# Nanobody design review: threonylcarbamoyl-AMP synthase

The target was threonylcarbamoyl-AMP synthase from Shewanella amazonensis, an enzyme involved in tRNA modification.

Target sequence: MLQVTPSQISGIIESGGVVAYPTEAVYGLGCDPDNDTAIQKLLAVKQRPWEKGLILIASSFDQLKPYIDLSRVTEAQLQAAFDKWPGPFTFVIPAKADVSPMLRGCFDTIAVRVSAHQDVRAMCYACQKPLVSTSANLAGEQPALTLAEVQTQLGDKIDAVVLGALGQSCQPSTIIDIQTGHIFRQG

Starting nanobody (VHH), 117 residues: EVQLVESGGGLVQPGRSLTLSCAASGSTFSNDADGWYRQAPGKQRELVAAISSGYTYYADSVKGRFTISRDNAKNSIYLQMNSLRPEDTALYYCARIGGPLSDEDYWGQGTQVTVSS

Computed backbone of the complex, before any changes:
């Protein structure tokens, strides 16, 4: 497992690497959202069924537009997301038809977030795209909270870890359906 | 609490049809998906079909033979199984599949389907 800065991550992502990185509350796992082989590698590390879907984390909404079917979302619904972003809020939004089932699972929506976390934003800026996001843990284990925990739990299974610190949140992000306002999880 | 109860399993000859039903009770979420899984003896459980608002999925092994449907008014999920084969023999489970960050999936007890001449 390489230890890298946020600016050094783009080459590893472009090569289909699976990486750990700090987020607001826990370490996350990520990869290139446009590389199905990389996503399958990430899912195998997690022993996570593809049908549950994954989250995209981004530095800006512009990075998320290629994955979202904006024709199915009103300006008021988007404004509700913009009122909370950047921040620890994940919105479930209608997905474009060509979004991989490996990202959206067995749904016609995709879960997305514009993060306020400095290192996450730097990574997404360096990659010029959003990253896949899920908690950094093996199946049945707790999410890693430190670099040492990442190394112990995941060090022989992933390609890199991004150096940095967790944010100030104690809880995972709040998850909201953009169309109904229904809260799936309160952060 | 969501509870799922399957019915409609049984012993059938190859080439015949069965319809499995799953009655759901408790709260429902509009963005949840429902699915049918199966587990044959000595094999891992596999997703056979899934349905959500605007999307359906079928495993390659059943595509063209099985049809999933959902009746929200009756809070019920169905699996129409046509042209059954001995390889379809399994315990079939109805499940409610949570979204990407949900830890809560709900499972039925299963209904046995046996395809034998």
């Amino acid at each position: 497992m390489l230890q890298v800065t946020p600016s050094q991550i783009s080459g590893i992502i472009e090569s289909g690497g699976v990486v750990a990185y700090p987020t607001e509350a826990v370490y996350g796992l990520g990869c290139d959202p446009d590389n199905d082989t990389a996503i399958q590698k990430l899912l195998a590390v997690k022993q996570r069924p593809w049908e549950k879907g994954l989250i995209l984390i981004a530095s800006s909404f512009d990075q998320l537009k290629p994955y979202i079917d904006l024709s199915r979302v009103t300006e008021a619904q988007l404004q509700a997301a913009f009122d909370k972003w950047p921040g620890p809020f994940t919105f479930v939004i209608p997905a474009k038809a060509d979004v991989s089932p490996m990202l959206r699972g067995c749904f016609d929506t995709i879960a997305v977030r514009v993060s306020a976390h400095q290192d996450v934003r730097a990574m997404c800026y360096a990659c010029q795209k959003p990253l896949v996001s899920t908690s950094a843990n093996l199946a049945g284990e707790q999410p890693a909270l430190t670099l040492a925990e990442v190394q112990t739990q995941l060090g022989d299974k992933i390609d890199a870890v991004v150096l940095g610190a967790l944010g100030q949140s104690c809880q995972p992000s709040t998850i909201i359906d953009i169309q109904t306002g229904h809260i799936f999880r309160q952060g | 609490e969501v509870q799922l109860v399957e019915s409609g399993g049984g012993l059938v000859q190859p080439g015949r049809s069965l319809t499995l039903s799953c009655a759901a009770s408790g709260s429902t979420f509009s963005n949840d998906a429902d699915g049918w899984y199966r587990q044959a003896p000595g094999k891992q459980r596999e997703l056979v079909a899934a349905i959500s608002s605007g999307y359906t999925y079928y495993a390659d092994s059943v595509k063209g033979r099985f049809t999933i449907s959902r009746d929200n008014a009756k809070n019920s999920i169905y699996l129409q199984m046509n042209s059954l084969r001995p390889e379809d023999t399994a315990l079939y489970y109805c499940a409610r599949i949570g979204g990407p960050l949900s830890d809560e999936d709900y499972w039925g007890q299963g209904t046995q389907v046996t395809v034998s001449s």

The site spanned the target's helix, loop and strand from Arg48 to Ile55, the loop around Cys106, Phe107 and Asp108, and the stretch from Ile175 to Phe184. Residues are numbered sequentially along each chain, without an antibody numbering scheme. All structures and binding outcomes here were computed, and none was measured.

## Step 1: Ala33→Phe

The model returned essentially unaltered binding for Ala33→Phe. In CDR1, alanine lay against target Phe107. Phenylalanine kept that contact and reached target Glu51 and Cys106, but binder Tyr37 stopped packing against Glu51 and the backbone of binder Pro100 lost its hydrogen bond to target Arg48. Gains and losses may have cancelled, and the starting design was kept.

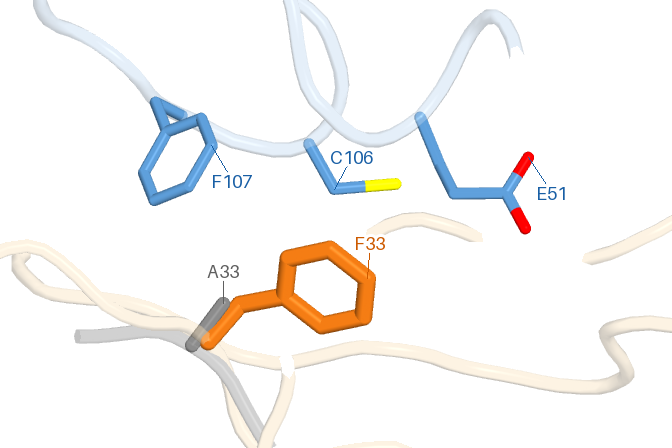
Ala33→Phe beside target Glu51, Cys106 and Phe107, with the old side chain gray, the new one orange and target residues blue. Each close-up shows one of several predicted models, with close polar atoms joined by dashes; the text follows the consensus of the predictions, so the two can differ.

## Step 2: Ser52→Asn/Ser53→Asn/Ile97→Leu

Binding was evaluated for Ser52→Asn/Ser53→Asn/Ile97→Leu, which slightly hurt predicted affinity. In CDR2, residue 52 moved its hydrogen bond from the backbone of target Cys106 to that of Asp108, and binder Asn53 also bonded to Asp108. In CDR3, residue 97 traded target Cys106 for Phe107. The pose shifted, and binder Tyr55 came off Phe107. No single mutation could be blamed from this step alone, and the set was dropped.

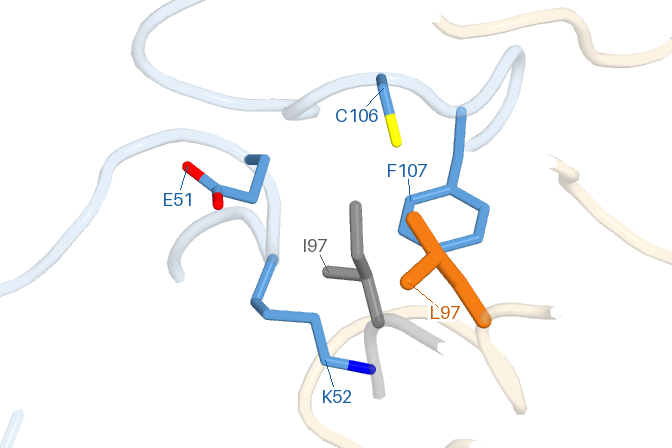
Ile97→Leu with target Glu51, Lys52, Cys106 and Phe107.

## Step 3: Ser52→Asn/Ser53→Asn

With Ser52→Asn/Ser53→Asn, predicted binding went up. Binder Asn52 again bonded to the backbone of target Asp108 instead of Cys106, and rested against Phe107. Binder Asn53 packed against Asp108, which serine had only grazed, and binder Tyr55 joined it there. The longer amide side chains apparently reached this loop better. Comparison with step 2 suggested that Leu97 had been the liability in that combination. This became the best design so far.

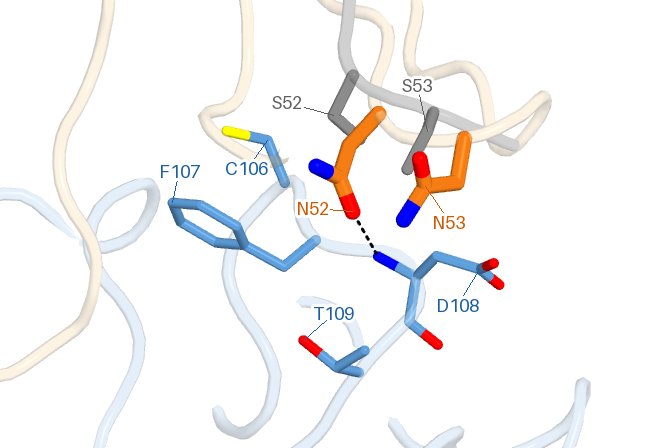
Ser52→Asn/Ser53→Asn with target Cys106, Phe107, Asp108 and Thr109.

## Step 4: Asn52→Ser

The Asn52→Ser variant's affinity was estimated to be close to that of the best design so far. Serine preserved both the packing against target Phe107 and the hydrogen bond to the Asp108 backbone. Either small polar residue could evidently serve, which pointed to binder Asn53 as the likelier source of the preceding gain. Asn52 was retained.

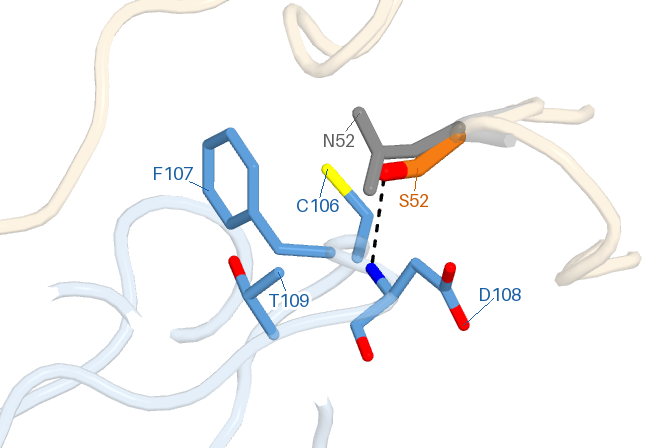
Asn52→Ser with target Cys106, Phe107, Asp108 and Thr109.

## Step 5: Ile97→Asn

Ile97→Asn appeared to leave modelled affinity far lower. Isoleucine had only brushed target Glu51, Lys52, Cys106 and Phe107. Asparagine packed against Phe107, but binder Tyr55 lost that ring and binder Tyr37 lost its packing with Glu51. A polar amide may be costly to shield from water here, even though the original contacts looked light. Ile97 stayed.

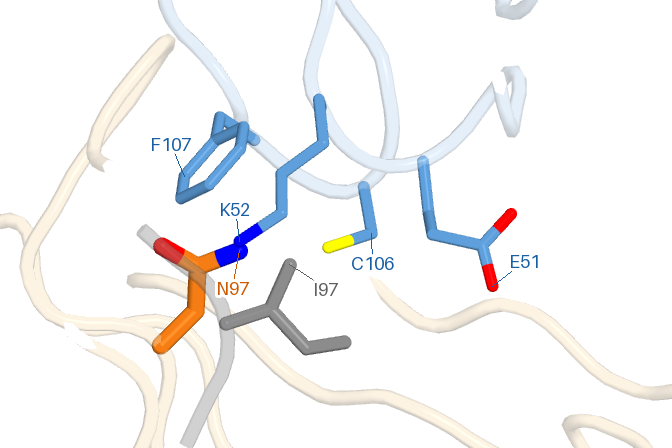
Ile97→Asn with target Glu51, Lys52, Cys106 and Phe107.

## Step 6: Ala33→Trp

Introducing Ala33→Trp gave looser predicted binding. The indole kept alanine's contact with target Phe107 and added Glu51, but the nanobody shifted. Binder Asn31 lost its hydrogen bond to target Asp177, while framework Tyr37 and Leu47 lost packing against target Glu51 and Trp50, respectively. Tryptophan probably exceeded the space that had accommodated phenylalanine, and it was not kept.

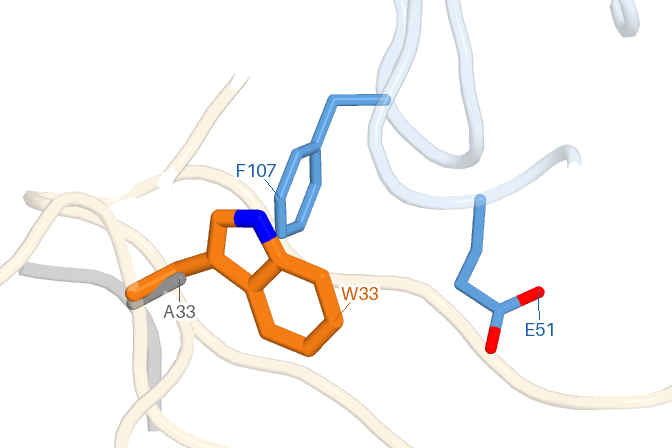
Ala33→Trp with target Glu51 and Phe107, the old binder overlaid on the new pose.

## Step 7: Ala33→Tyr/Asn53→Arg/Tyr57→Trp

The model indicated impaired binding for Ala33→Tyr/Asn53→Arg/Tyr57→Trp. Binder residue 33 added target Phe184 to its Phe107 contact, residue 53 left target Asp108 for a salt bridge with Asp177, and residue 57 remained against target Trp50. The pose moved, breaking the hydrogen bonds from binder Asn31 to Asp177 and from binder Asn52 to the Asp108 backbone. The salt bridge seemingly did not repay that rearrangement, and the set was discarded.

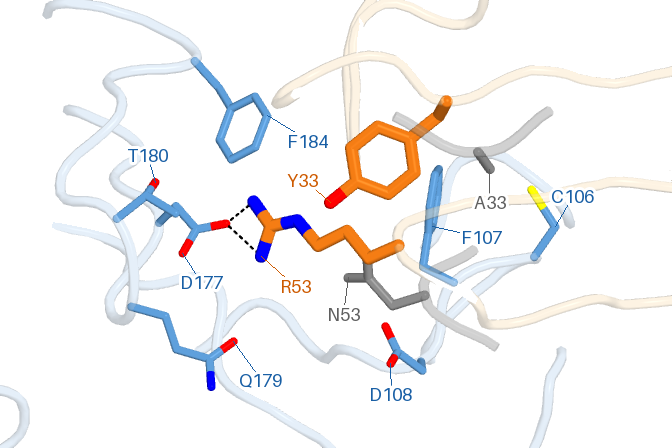
Ala33→Tyr/Asn53→Arg with target residues including Phe107, Asp108, Asp177 and Phe184.

## Step 8: Ser102→Tyr

On evaluation, Ser102→Tyr hurt computed binding. This CDR3 position had hydrogen-bonded through its backbone to target Lys52, whereas tyrosine only packed against the lysine. Farther away, binder Leu47 came off target Trp50 and binder Tyr55 off target Arg104. The large ring may have disturbed how the nanobody sat, and Ser102 remained.

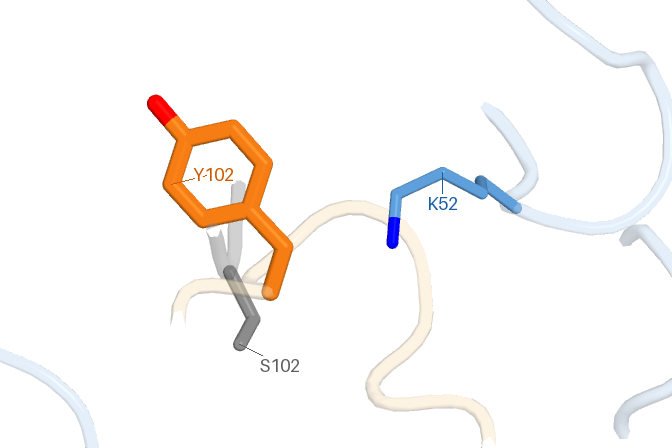
Ser102→Tyr with target Lys52.

## Step 9: Asn31→Tyr/Gly99→Trp/Ser102→Tyr

With Asn31→Tyr/Gly99→Trp/Ser102→Tyr, predicted binding went down. Binder residue 31 exchanged its hydrogen bond to target Asp177 for packing against His182. Binder Trp99 pressed against target Lys52 and Phe107, which glycine had scarcely reached, and binder Tyr102 this time kept the backbone bond to Lys52. The pose shifted, and binder Asn52 lost its bond to target Asp108. Tyr102 had been unfavorable alone, but its share here could not be separated. The set was not carried forward.

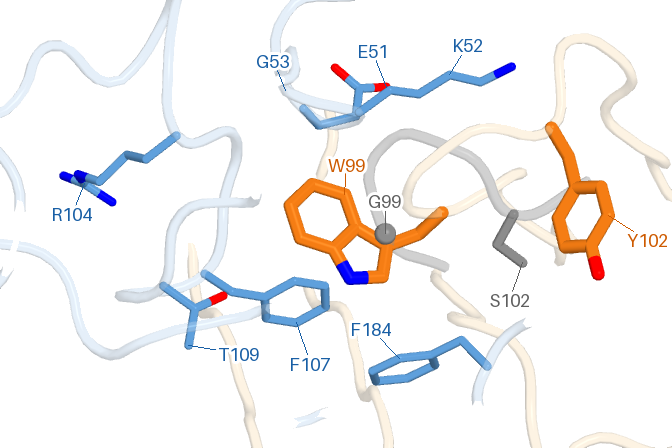
Gly99→Trp/Ser102→Tyr with target residues including Lys52, Phe107 and Phe184.

## Step 10: Ser30→Arg/Asn31→Tyr/Glu104→Lys

The affinity of Ser30→Arg/Asn31→Tyr/Glu104→Lys was estimated to be higher than that of the best design so far. Where binder Asn31 had bonded to target Asp177, tyrosine lay across Asp177, His182 and Phe184 and hydrogen-bonded to Thr180. A ring with a hydroxyl plausibly suits this mixed aromatic and polar patch.

Binder Arg30 and Lys104, at positions previously without stable contacts, just grazed target Thr180 and Lys52, respectively. Binder Leu101 also gained a bond between its backbone and that of Lys52. Tyr31 showed the most visible change, but its contribution was not isolated. All three mutations were carried forward.

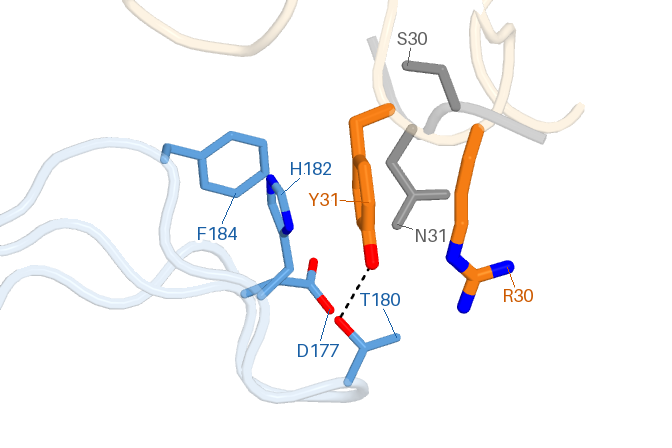
Ser30→Arg/Asn31→Tyr with target Asp177, Thr180, His182 and Phe184.

## Step 11: Tyr55→Arg

Tyr55→Arg seemed to leave predicted affinity much lower. The CDR2 tyrosine had covered target Arg104, Cys106, Phe107 and Asp108. Arginine packed only against Asp108 and placed its positive charge near Arg104. Lost aromatic packing and charge repulsion probably both contributed, and Tyr55 was kept.

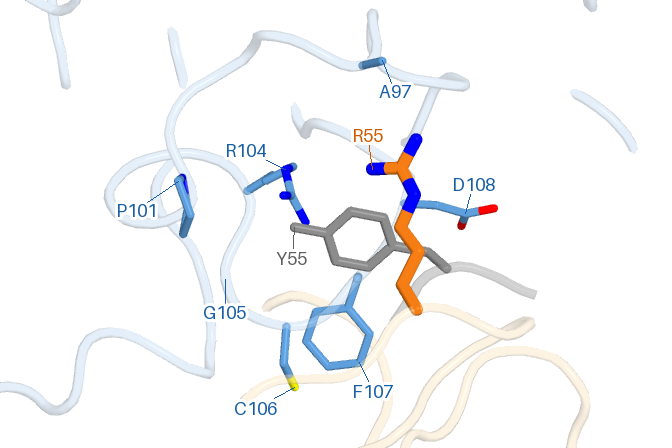
Tyr55→Arg with target residues including Arg104, Cys106, Phe107 and Asp108.

## Step 12: Gly98→Pro

Introducing Gly98→Pro produced tighter modelled binding. Glycine had skimmed target Phe107, and proline made no lasting target contact, so direct interactions did not explain the gain. Neighboring binder Ile97 moved from target Cys106 to Glu51 and Phe107. Proline restricts the backbone and may have held CDR3 in a favorable shape. This became the best design so far.

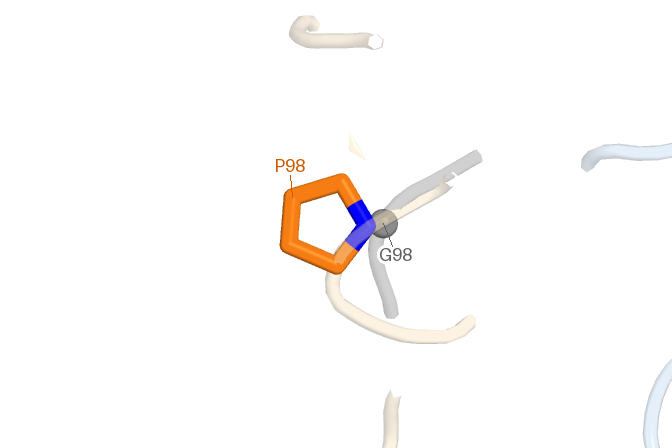
Gly98→Pro, with no target residue near enough to be drawn.

## Step 13: Gly99→Tyr

Model output for Gly99→Tyr showed about the same binding. Glycine had been only marginally in touch with target Phe107 and Phe184. Tyrosine packed against Phe184, but binder Pro100 lost that contact and binder Phe29 left target His182. This looked like an exchange of packing partners, and Gly99 stayed.

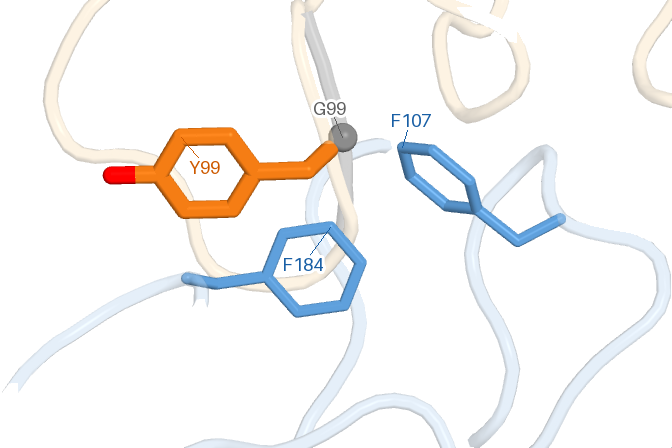
Gly99→Tyr with target Phe107 and Phe184.

## Step 14: Pro100→Ile

Binding was evaluated for Pro100→Ile, which hurt predicted affinity severely. Proline had sat against target Val92, Phe107 and Phe184. Isoleucine instead met target Leu54, Ile55, Ala111 and Ile175 and bonded backbone to backbone with Lys52. In the shifted pose, binder Tyr31 lost its packing against target Asp177 and binder Asn52 its bond to target Asp108. Proline's compact, rigid ring probably helped align the whole interface, and it was retained.

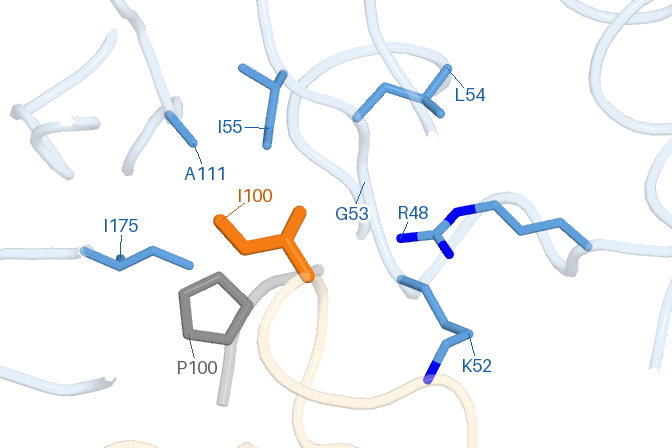
Pro100→Ile with target residues including Lys52, Leu54, Ile55, Ala111 and Ile175, the old binder overlaid on the new pose.

## Step 15: Ile97→Leu/Gly99→Tyr

With Ile97→Leu/Gly99→Tyr, computed binding stayed roughly put. Leucine reproduced isoleucine's contacts with target Glu51, Lys52 and Phe107, while tyrosine again took target Phe184 from binder Pro100. Binder Asp105 lost its salt bridge to Lys52. Leucine appeared tolerable here, so its cost in step 2 probably depended on the surrounding sequence. Neither mutation was adopted.

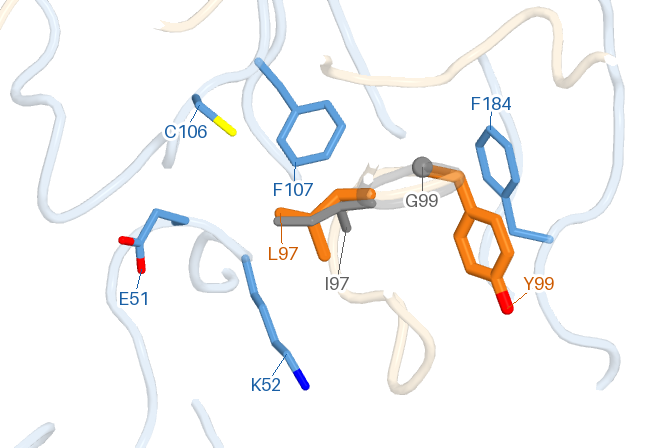
Ile97→Leu/Gly99→Tyr with target Glu51, Lys52, Cys106, Phe107 and Phe184.

## Step 16: Tyr31→Met/Gly99→Ser

The Tyr31→Met/Gly99→Ser variant's affinity was estimated to be lower than that of the best design so far. Methionine still packed against target Asp177 and Phe184, but lacked tyrosine's contact with His182 and its hydrogen bonds to Asp177 and Thr180. Binder Ser99 settled against Phe184, and binder Arg30 gained a salt bridge to Asp177. Losing the phenol was a plausible cause, though serine's effect was not separated. The pair was dropped.

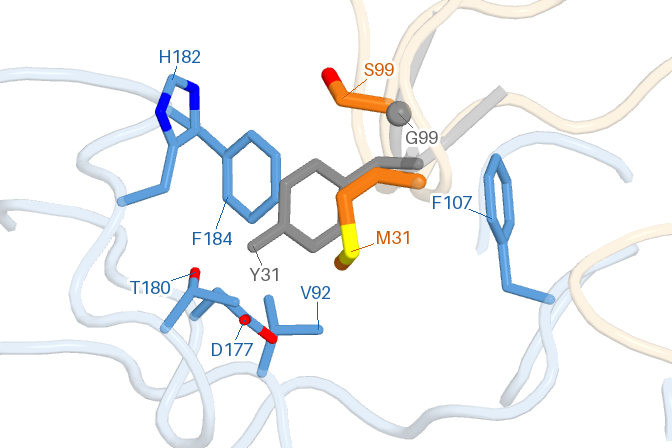
Tyr31→Met/Gly99→Ser with target residues including Asp177, Thr180, His182 and Phe184.

## Step 17: Lys104→Asp

Lys104→Asp appeared to leave predicted affinity where it was. The binder's lysine had hardly touched target Lys52, and aspartate bonded to it through the backbone, which needs no particular side chain. Charge at this position seemed to matter little, and Lys104 remained.

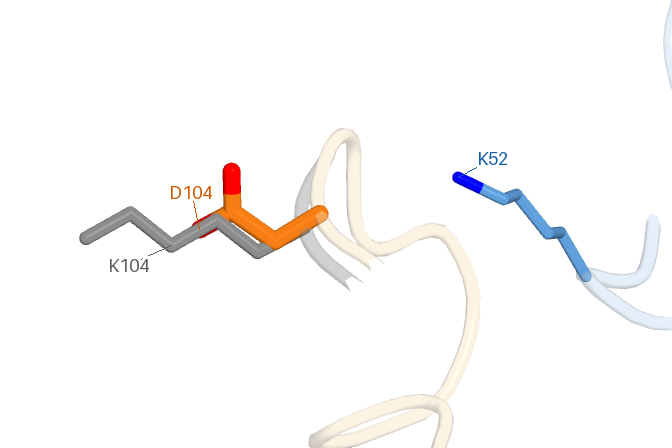
Lys104→Asp with target Lys52.

## Step 18: Ile97→Met/Leu101→Gln/Lys104→Trp

Introducing Ile97→Met/Leu101→Gln/Lys104→Trp left modelled binding about steady. Methionine kept isoleucine's partners and added target Cys106. Glutamine preserved leucine's backbone bond to target Lys52 and its Ile55 contact, gave up Leu54, and hydrogen-bonded to Arg48 and the Gly53 backbone. Tryptophan reached target Glu51. These gains may have been offset as binder Phe29, Tyr37 and Tyr57 lost packing against target His182, Glu51 and Pro101, respectively. The set was not adopted.

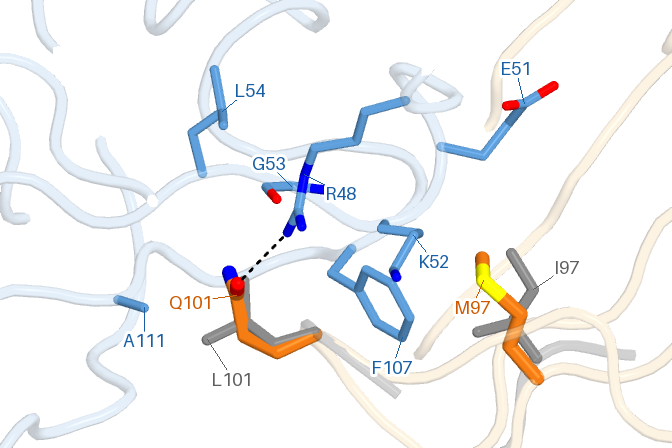
Ile97→Met/Leu101→Gln with target residues including Arg48, Glu51, Lys52, Gly53 and Phe107.

## The final design and what the target favors

The best design overall came from step 12 and carried Ser30→Arg/Asn31→Tyr/Ser52→Asn/Ser53→Asn/Gly98→Pro/Glu104→Lys. Its predicted binding was far better than that of the start, and its interface was modelled with confidence.

Final sequence: EVQLVESGGGLVQPGRSLTLSCAASGSTFRYDADGWYRQAPGKQRELVAAINNGYTYYADSVKGRFTISRDNAKNSIYLQMNSLRPEDTALYYCARIPGPLSDKDYWGQGTQVTVSS

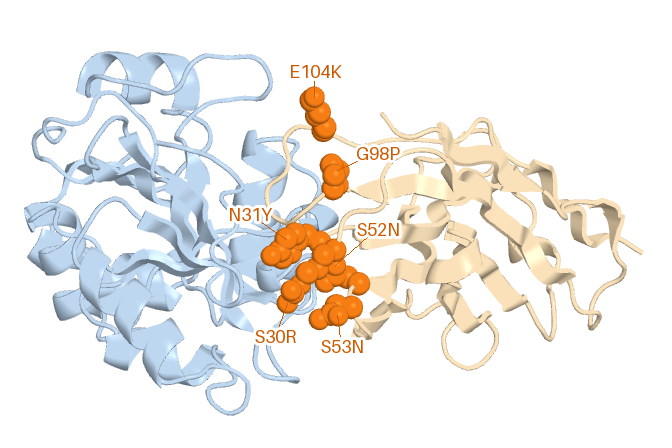
The final complex, with the target pale blue, the binder pale orange and side chains that differ from the start as orange spheres.

The predictions favored a binder that surrounded target Phe107, using Ala33, Asn52, Tyr55, Ile97 and Pro100. In CDR2, they favored aromatic Tyr55 along the target loop, asparagine or serine at 52, and asparagine at 53 beside target Asp108. In CDR1, the best design placed tyrosine at 31, where it could both pack and hydrogen-bond across target Asp177, Thr180, His182 and Phe184.

CDR3 fared best with prolines at 98 and 100 and a hydrophobic side chain at 97, where leucine and methionine were tolerated in some combinations. It held target Lys52 through the backbones of Leu101 and Ser102 and a salt bridge from Asp105. Binder Tyr37, Leu47 and Tyr57 covered target Trp50 and Glu51, though none was mutated alone. Extra bulk at binder position 99 and charge reversal at 104 brought no evident benefit.

The predictions argued most strongly against arginine at binder position 55, asparagine at 97 and isoleucine at 100, and also against tryptophan at 33 and tyrosine at 102. New contacts that came with a shifted pose consistently failed to make up for those they displaced.